User: What surface does my nanobody cover on its target, a DUF6933 domain-containing protein from Gammaproteobacteria?

Target: MVVLRGTHKLLKVLHTTASPSDFSDTALGDWYINRIVVDRQPLLLCVVANSLLAMITPARDVKNLPQHFPELVQNRLQRLGADQTTVDAEVAAMQAVMVGKTQDRSVVGTMVDFAKVIPYYLPIGGWEMEDLEIAEDKLAETPCRCGRAQATIWPGRDSLRLLQTRWQPVGDVH

Starting binder: EVQLVESGGGVVQPGGSLRLSCVASRIKNDIIFVAWYRQTPGNQRDWLATIMGVFGRFYADSVKGRFTVSRDNAKNTVYLQMNSLRPEDTALYYCRDFAFDYWGQGTLVTVSS

Predicted structure:
């Protein structure tokens, strides 16, 4: 099970709801979803709670997002270079997709910062929807601060570490 | 093409200070998102600090409290102030521009008695 977290407006569009006690049974945790506008294009910014890995997708597909979300995550983790066994396990854990309210204000704060940064990570002379992968890859290398621990999070590398720890617990840890 | 130029490296005694500069050779884009790295022979580049315009400053645990990153908007320059230098800080120091994924050529810092 995975929980998508969003605003009240997002919850009204989606007909499935998580209990307040429901949590994602995935290595990366809950995915936070927010609508953003970049160069007049409406987009969905998706940020996962445990590593702050980001995905960016067209906003027009929001009603189908729960149905397509496992495939979006699969494609993102493959492009990140995650071991395919860990990708398959993470996606298999996402068979039930629930929708809930936002709970973690530090993740929401990071999403606000990412929304301000994304226009600077896109090609200067104009960009197409395929160029959103450039911004995603740069966000994965962008250091973040999360929670009261004041620890630096590296979204790409921390995602790989979390996948290995959850799904391959005997692997090397560096 | 944008080229980054690091400067301010040199030889300093332990406990000393240096300030490194990172400047773009062209002003087509502002230097907004700059990270500092260092490298010793045979090793990968280690991240030290990042400045993201007005959005924030981030530091590796190994340098937090000793190194400070800052920006001079008028000069389009990013600085790395290094205080309380130790022999382990001896390395080639690089800046990286995230907007165009450019790296400078590096400036050498040597900390020795």
């Amino acid at each position: 099970m995975v929980v998508l977290r969003g605003t009240h407006k997002l919850l009204k569009v989606l007909h499935t709801t998580a209990s307040p006690s429901d949590f994602s049974d995935t290595a990366l945790g809950d995915w936070y979803i927010n609508r953003i506008v970049v160069d007049r294009q409406p987009l969905l910014l998706c940020v996962v709670a445990n590593s702050l890995l980001a995905m960016i997708t067209p906003a027009r597909d929001v009603k189908n997002l729960p149905q397509h979300f496992p495939e979006l995550v699969q494609n993102r983790l493959q492009r990140l270079g995650a071991d395919q066994t860990t990708v398959d396990a993470e996606v298999a854990a996402m068979q039930a997709v629930m929708v809930g309210k936002t709970q973690d204000r530090s993740v929401v704060g990071t999403m606000v910062d990412f929304a301000k940064v994304i226009p600077y990570y896109l090609p200067i002379g104009g960009w197409e929807m395929e160029d959103l992968e450039i911004a995603e890859d740069k966000l994965a290398e962008t250091p973040c601060r999360c929670g009261r621990a004041q620890a630096t999070i590296w979204p790409g590398r921390d995602s790989l570490r979390l996948l290995q720890t959850r799904w391959q617990p005997v692997g090397d840890v560096h | 093409e944008v080229q980054l130029v690091e400067s301010g490296g040199g030889v300093v005694q332990p406990g000393g200070s240096l300030r490194l500069s990172c400047v773009a050779s062209r002003i087509k884009n502002d230097i907004i998102f700059v990270a500092w790295y260092r490298q010793t022979p045979g090793n990968q580049r280690d991240w030290l600090a990042t400045i993201m315009g007005v959005f924030g400053r981030f530091y590796a645990d190994s340098v937090k409290g000793r190194f400070t990153v800052s920006r001079d908007n008028a000069k389009n320059t990013v600085y790395l102030q290094m205080n309380s230098l130790r022999p382990e800080d001896t390395a080639l120091y690089y800046c990286r521009d995230f907007a165009f994924d450019y790296w400078g050529q590096g400036t050498l810092v040597t900390v020795s008695s």

Advisor: It covers a helical patch around target Val117, Tyr120 and Tyr121, and a stretch from Lys138 to Arg145, with Thr152 and Trp154 alongside. Numbering is sequential along each chain, not an antibody scheme. All structures and binding outcomes here are computed, not measured.

User: Binder Tyr59 only grazes target Thr152. Does the tyrosine 59 to serine mutant bind more tightly than the starting design?

Advisor: No, it is predicted to bind far less tightly, with no reliable placement. So faint a contact does not explain the loss.

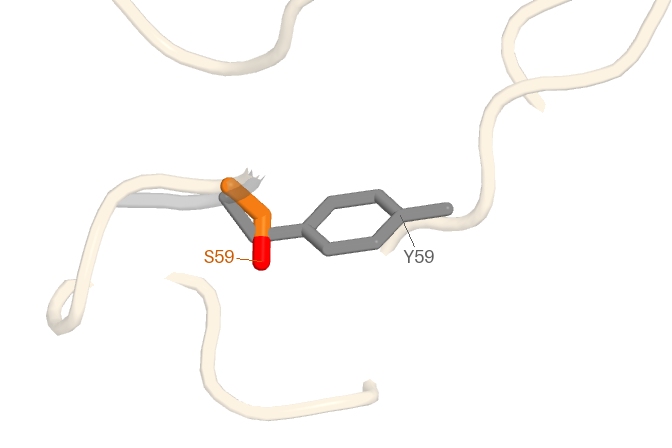
Tyrosine 59 to serine on the earlier pose, old side chain gray and new orange, with no target residue (blue elsewhere) near enough to draw. Dashes in these pictures mark polar contacts in a single prediction; the text follows the consensus of the predictions, so the two can differ.

User: Binder Phe58 rests on target Pro143, Cys144 and Arg145. Is the phenylalanine 58 to tyrosine mutant going to bind worse?

Advisor: Yes, it is predicted to bind worse. Its pose is uncertain, but the added hydroxyl may suit this patch poorly.

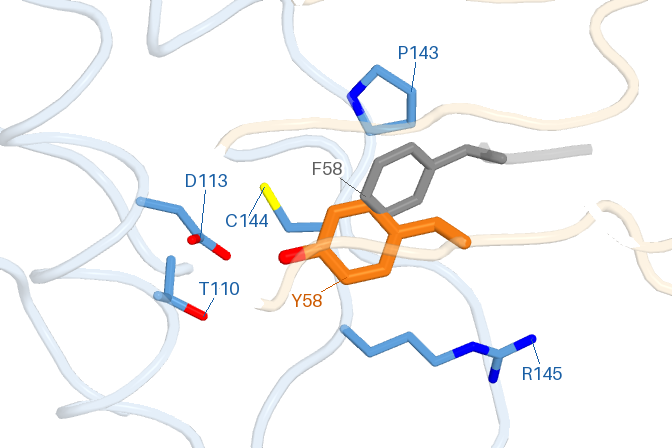
Phenylalanine 58 to tyrosine, near target Pro143, Cys144 and Arg145.

User: Binder Gly53, in CDR2, makes no lasting contact. Is the glycine 53 to proline mutant predicted to bind more strongly?

Advisor: Yes, it is expected to, and it becomes the running best. The binder shifts, setting the proline against target Asp113, Lys116 and Val117. Binder Met52 gains target Asp113 and Phe114, while binder Phe33 trades target Tyr120 for Thr142. Proline probably adds packing surface and stiffens the loop.

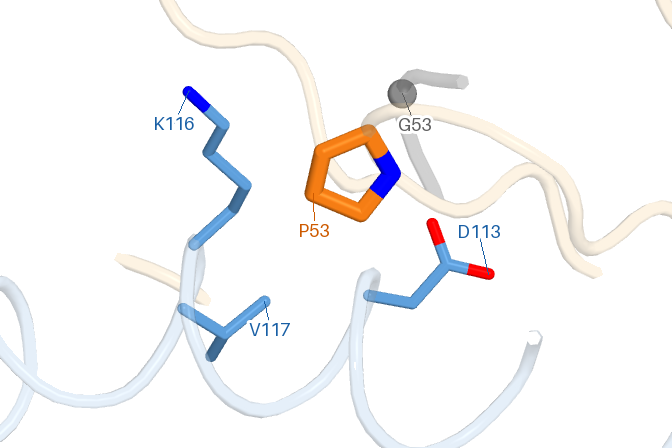
Glycine 53 to proline on the new pose, with target Asp113, Lys116 and Val117.

User: Binder Phe55 now touches target Gly109 and Val112, its backbone bonding to Asp113, while binder Phe58 meets target Cys144 and Arg145. How do phenylalanine 55 to leucine and phenylalanine 58 to methionine together alter recognition?

Advisor: Predicted recognition worsens greatly, and no dependable pose emerges. Flat aromatic rings may matter here, though neither mutation can be blamed individually.

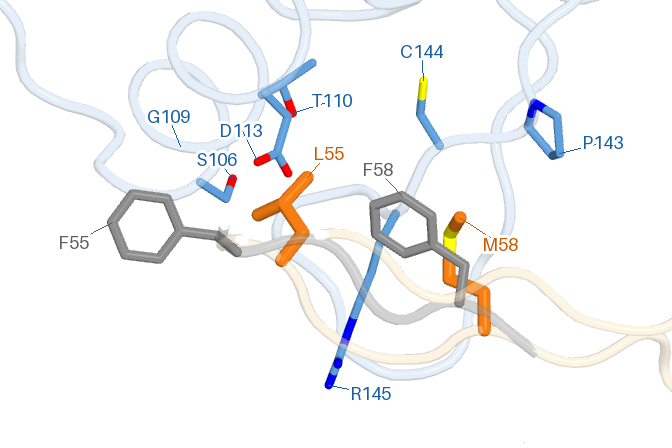
Phenylalanine 55 to leucine and phenylalanine 58 to methionine, near target Gly109, Asp113, Cys144 and Arg145.

User: Binder Tyr59 brushes target Thr152, and binder Ala99 touches target Tyr120. Does pairing tyrosine 59 to threonine with alanine 99 to tryptophan strengthen predicted binding?

Advisor: No, modelled binding is weaker. The tryptophan spans target Tyr120 and Tyr121, while the threonine finds no regular partner. The added packing does not explain the decline, and either mutation could be responsible.

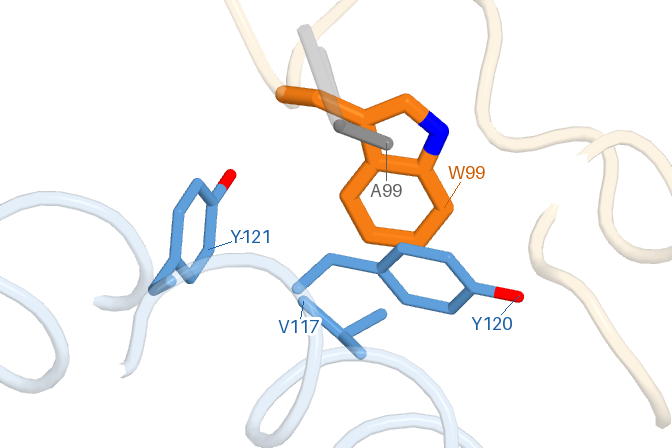
Alanine 99 to tryptophan, with target Val117, Tyr120 and Tyr121.

User: Binder Met52 lies against target Asp113, Phe114 and Thr142. What does methionine 52 to lysine do to affinity?

Advisor: It lowers predicted affinity. Lysine forms a salt bridge with target Asp113 but loses Phe114 and Thr142, suggesting that the charge pair cannot replace nonpolar packing.

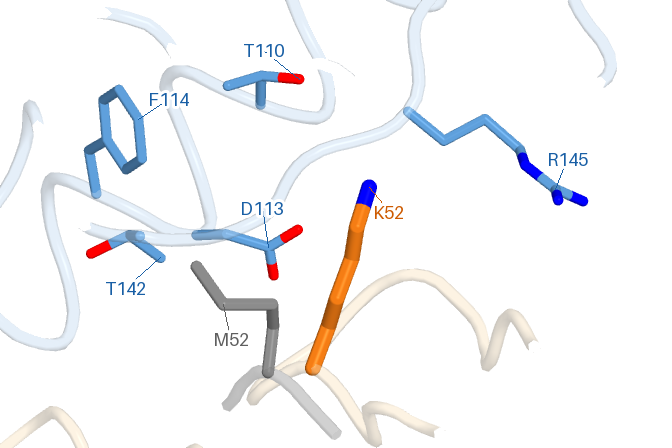
Methionine 52 to lysine, with target Asp113, Phe114 and Thr142.

User: Binder Pro53 sits on target Asp113, Lys116 and Val117. Does the proline 53 to arginine mutant bind more tightly than the running best?

Advisor: No, far less tightly in the prediction, with no trustworthy pose. Arginine may loosen the loop and bring a positive charge near target Lys116.

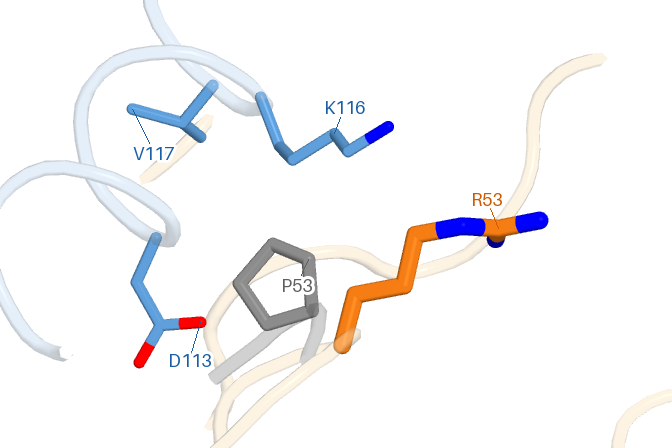
Proline 53 to arginine, with target Asp113, Lys116 and Val117.

User: Binder Pro53 has those same contacts, and binder Phe55 meets target Gly109, Val112 and Asp113. Is a mutant combining proline 53 to arginine with phenylalanine 55 to histidine going to bind worse?

Advisor: Yes, it is expected to bind far worse, and its placement is unresolved. Arginine alone already does this, so histidine's effect is unclear.

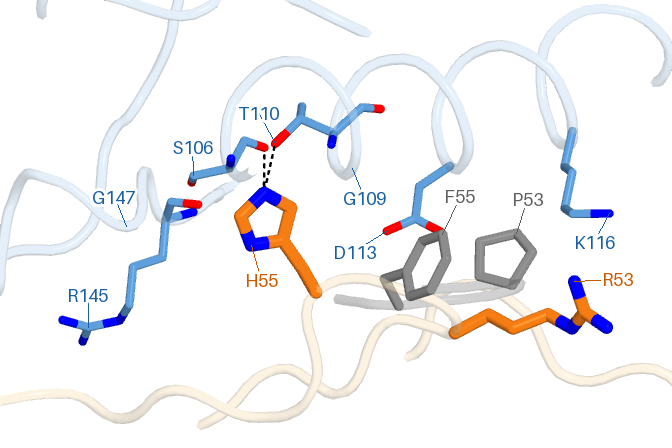
Proline 53 to arginine and phenylalanine 55 to histidine, near target Gly109, Asp113 and Lys116.

User: Binder Phe33 contacts target Val117 and Thr142. Binder Val54 contacts target Val112 and Lys116, its backbone bonding to Asp113. Would ordering phenylalanine 33 to tyrosine with valine 54 to arginine give me a better binder?

Advisor: No, the prediction is a much worse binder with no settled pose. A buried hydroxyl or repulsion from target Lys116 could contribute, but the effects cannot be separated.

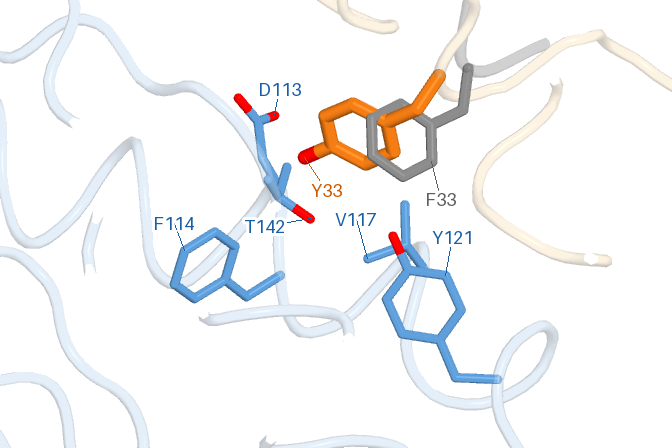
Phenylalanine 33 to tyrosine, near target Val117, Tyr121 and Thr142.

User: Binder Phe58 leans on target Cys144 and Arg145, and binder Tyr59 skims target Thr152. How do phenylalanine 58 to glutamate and tyrosine 59 to serine together alter recognition?

Advisor: Modelled recognition worsens, although glutamate adds a salt bridge to target Arg145 and a hydrogen bond to Thr152. Serine alone harms the starting design, so glutamate may not be at fault.

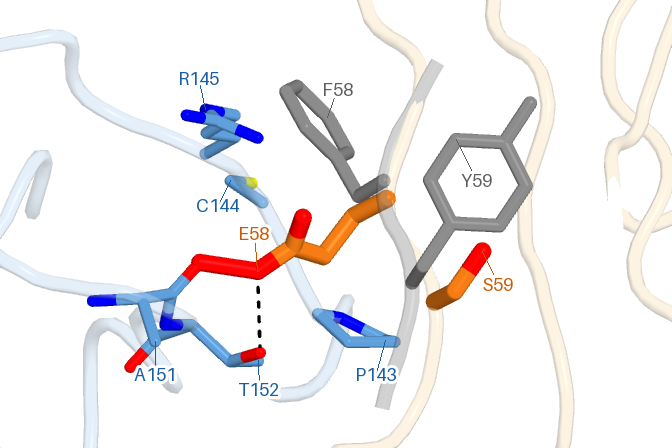
Phenylalanine 58 to glutamate and tyrosine 59 to serine, with target Cys144, Arg145 and Thr152.

User: Binder Arg57 has no persistent contact in the running best. Is the arginine 57 to threonine mutant predicted to bind more strongly?

Advisor: Yes, predicted binding is far stronger, and the mutation joins Pro53 in the running best. The threonine's backbone hydrogen-bonds to target Arg145. The pose shifts, bringing binder Phe33 onto target Tyr120 and Tyr121, and binder Thr50 onto target Pro143. A short, branched side chain may favor this loop shape, and removing a positive charge near target Arg145 may help.

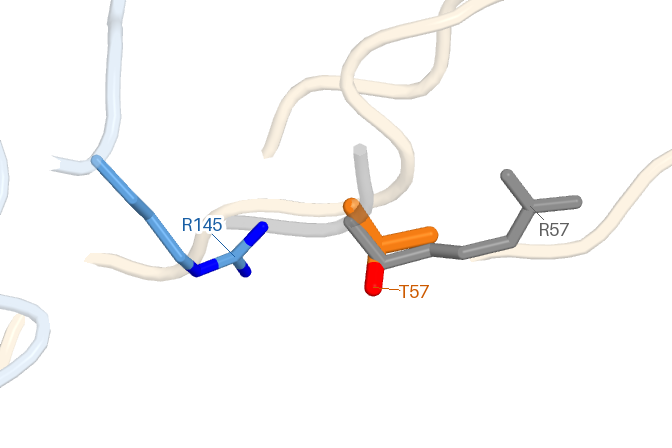
Arginine 57 to threonine on the new pose, with target Arg145.

User: Binder Phe55 now nestles among target Asp113, Phe114, Val117 and Thr142, and binder Phe98 against target Tyr121. Their backbones bond to target Arg145 and Lys138, respectively. What does phenylalanine 55 to tyrosine with phenylalanine 98 to leucine do to affinity?

Advisor: It sharply lowers computed affinity. The binder moves, the new tyrosine lies by target Gly109 and Val112, and the leucine makes only a backbone bond to target Tyr121. The former site of binder Phe55 may not accept a hydroxyl, though losing the other ring could also matter.

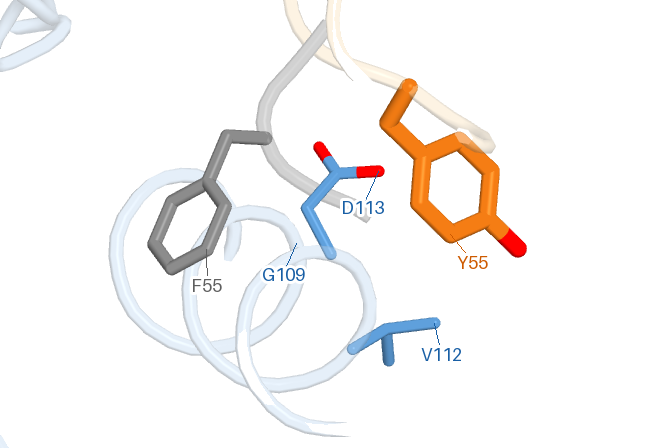
Phenylalanine 55 to tyrosine on the new pose, with target Gly109, Val112 and Asp113.

User: Binder Ile31 has no stable contact, and binder Ala99 now touches target Tyr121. With isoleucine 31 to leucine and alanine 99 to isoleucine, does the mutant bind more tightly?

Advisor: Yes, it is predicted to, and both mutations enter the running best. The isoleucine covers target Tyr120 and Tyr121, binder Phe98 gains packing against target Lys138 and Glu141, and the leucine stays unengaged. More hydrophobic surface against the tyrosines is a plausible reason, but neither mutation is tested alone.

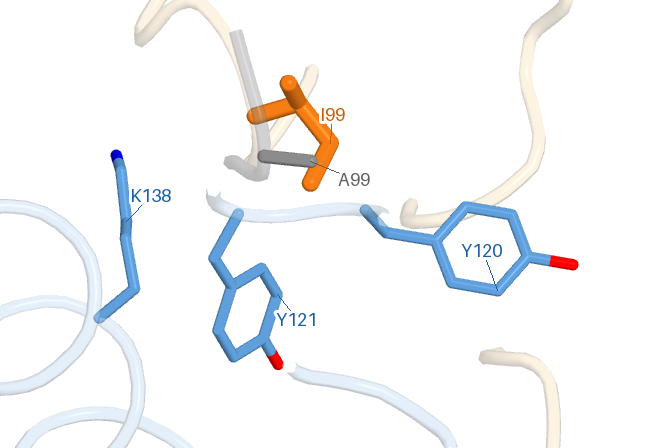
Alanine 99 to isoleucine, with target Tyr120, Tyr121 and Lys138.

User: Binder Gly56 has no consistent target partner. Is the glycine 56 to threonine mutant going to bind worse?

Advisor: Yes, far worse by prediction. Threonine hydrogen-bonds to target Asp113, but the pose changes and binder Phe33 leaves target Tyr120 and Tyr121. The turn may need glycine's small size or backbone freedom.

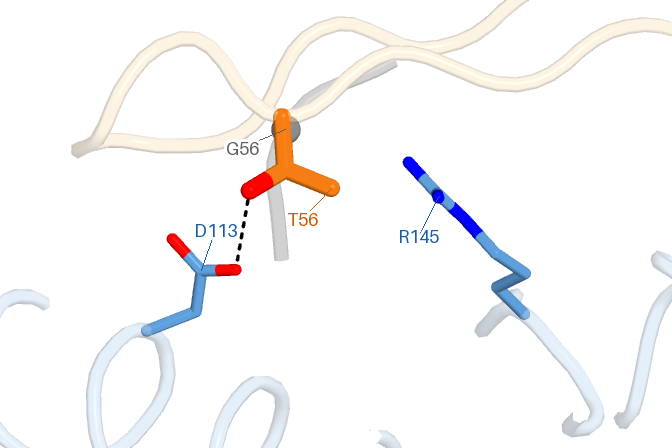
Glycine 56 to threonine on the new pose, with target Asp113 and Arg145.

User: Binder Met52 now rests on target Thr142 and Pro143. Would ordering methionine 52 to tryptophan give me a better binder?

Advisor: No, a much worse one is predicted. Tryptophan touches the same residues, so the contacts do not explain it; its rigid bulk may fit poorly.

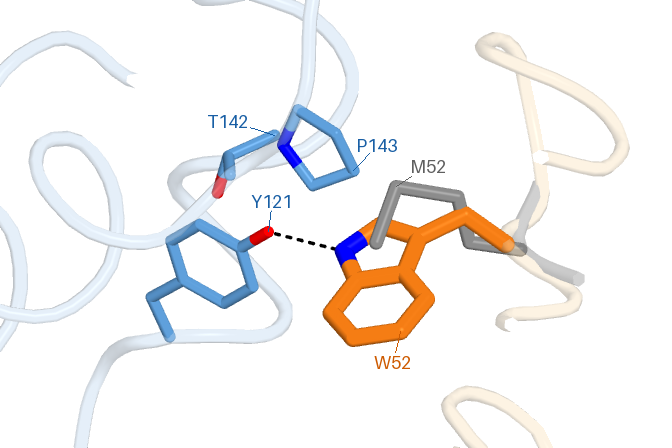
Methionine 52 to tryptophan, with target Tyr121, Thr142 and Pro143.

User: Binder Phe98 presses against target Tyr121, Lys138 and Glu141, with a backbone bond to Lys138. How does phenylalanine 98 to tyrosine alter recognition?

Advisor: Predicted recognition worsens. Tyrosine keeps those contacts and adds a hydrogen bond to the backbone of target Lys138. The contacts show no clear cause, though stripping water from the hydroxyl may cost more than the bond returns.

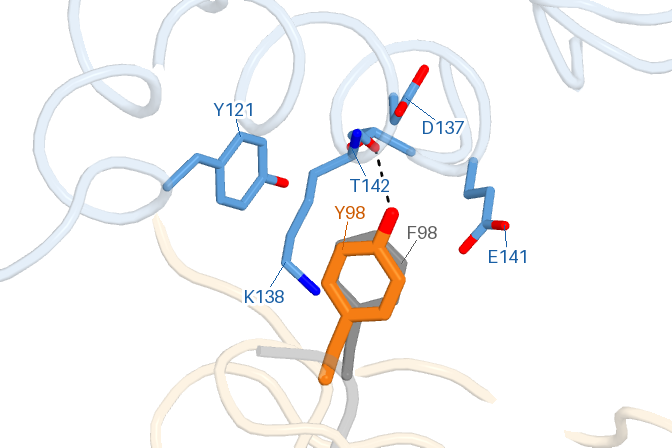
Phenylalanine 98 to tyrosine, with target Tyr121, Lys138 and Glu141.

User: Binder Phe58 covers target Pro143, Cys144 and Arg145. Is the phenylalanine 58 to valine mutant predicted to bind more strongly?

Advisor: No, it is expected to bind more weakly. Valine keeps those partners and adds target Thr152, but a shift takes binder Phe33 off target Tyr120 and Tyr121. The ring at 58 may help orient the binder.

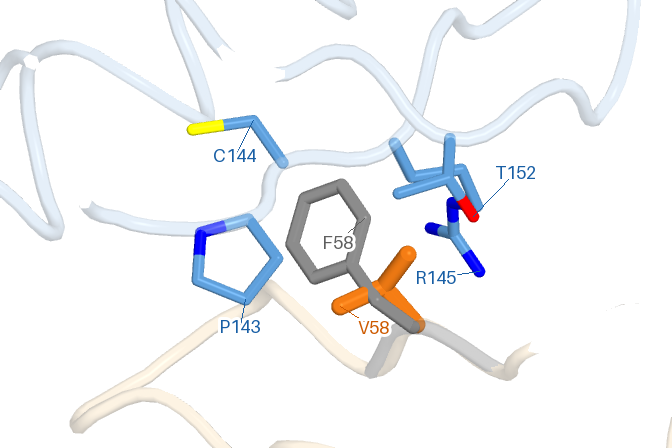
Phenylalanine 58 to valine on the new pose, with target Pro143, Cys144, Arg145 and Thr152.

User: Which design is best overall?

Advisor: The one carrying isoleucine 31 to leucine, glycine 53 to proline, arginine 57 to threonine and alanine 99 to isoleucine. It is predicted to bind far better than the start, with a confidently modelled interface.

Final binder: EVQLVESGGGVVQPGGSLRLSCVASRIKNDLIFVAWYRQTPGNQRDWLATIMPVFGTFYADSVKGRFTVSRDNAKNTVYLQMNSLRPEDTALYYCRDFIFDYWGQGTLVTVSS

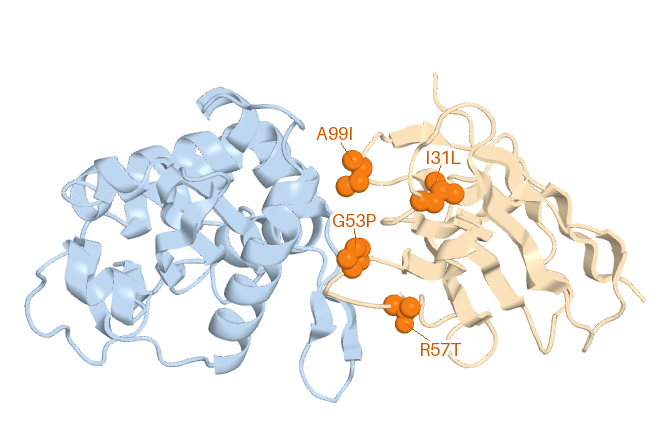
The final complex, target pale blue and binder pale orange, with mutated side chains as orange spheres.

User: What does this target want from a binder?

Advisor: The predictions favor mostly nonpolar packing, with binder Phe33 and Ile99 against target Tyr120 and Tyr121, and flexible binder Met52 over target Thr142 and Pro143. They favor phenylalanine at binder position 55 beside target Phe114 and Val117, at 58 along target Pro143 to Arg145, and at 98 beside target Tyr121 and Lys138.

In CDR2 they favor Pro53, Gly56 and Thr57, probably for a loop shape that allows backbone bonds to target Arg145. Binder Arg96 and Asp101 form modelled salt bridges with target Glu141 and Lys138, respectively, though no mutant tests them.

The predictions discourage adding hydroxyls at binder positions 58 and 98, placing charge or bulk at 52, and replacing Pro53, Gly56 or Tyr59. An extra salt bridge or hydrogen bond does not by itself promise better predicted binding.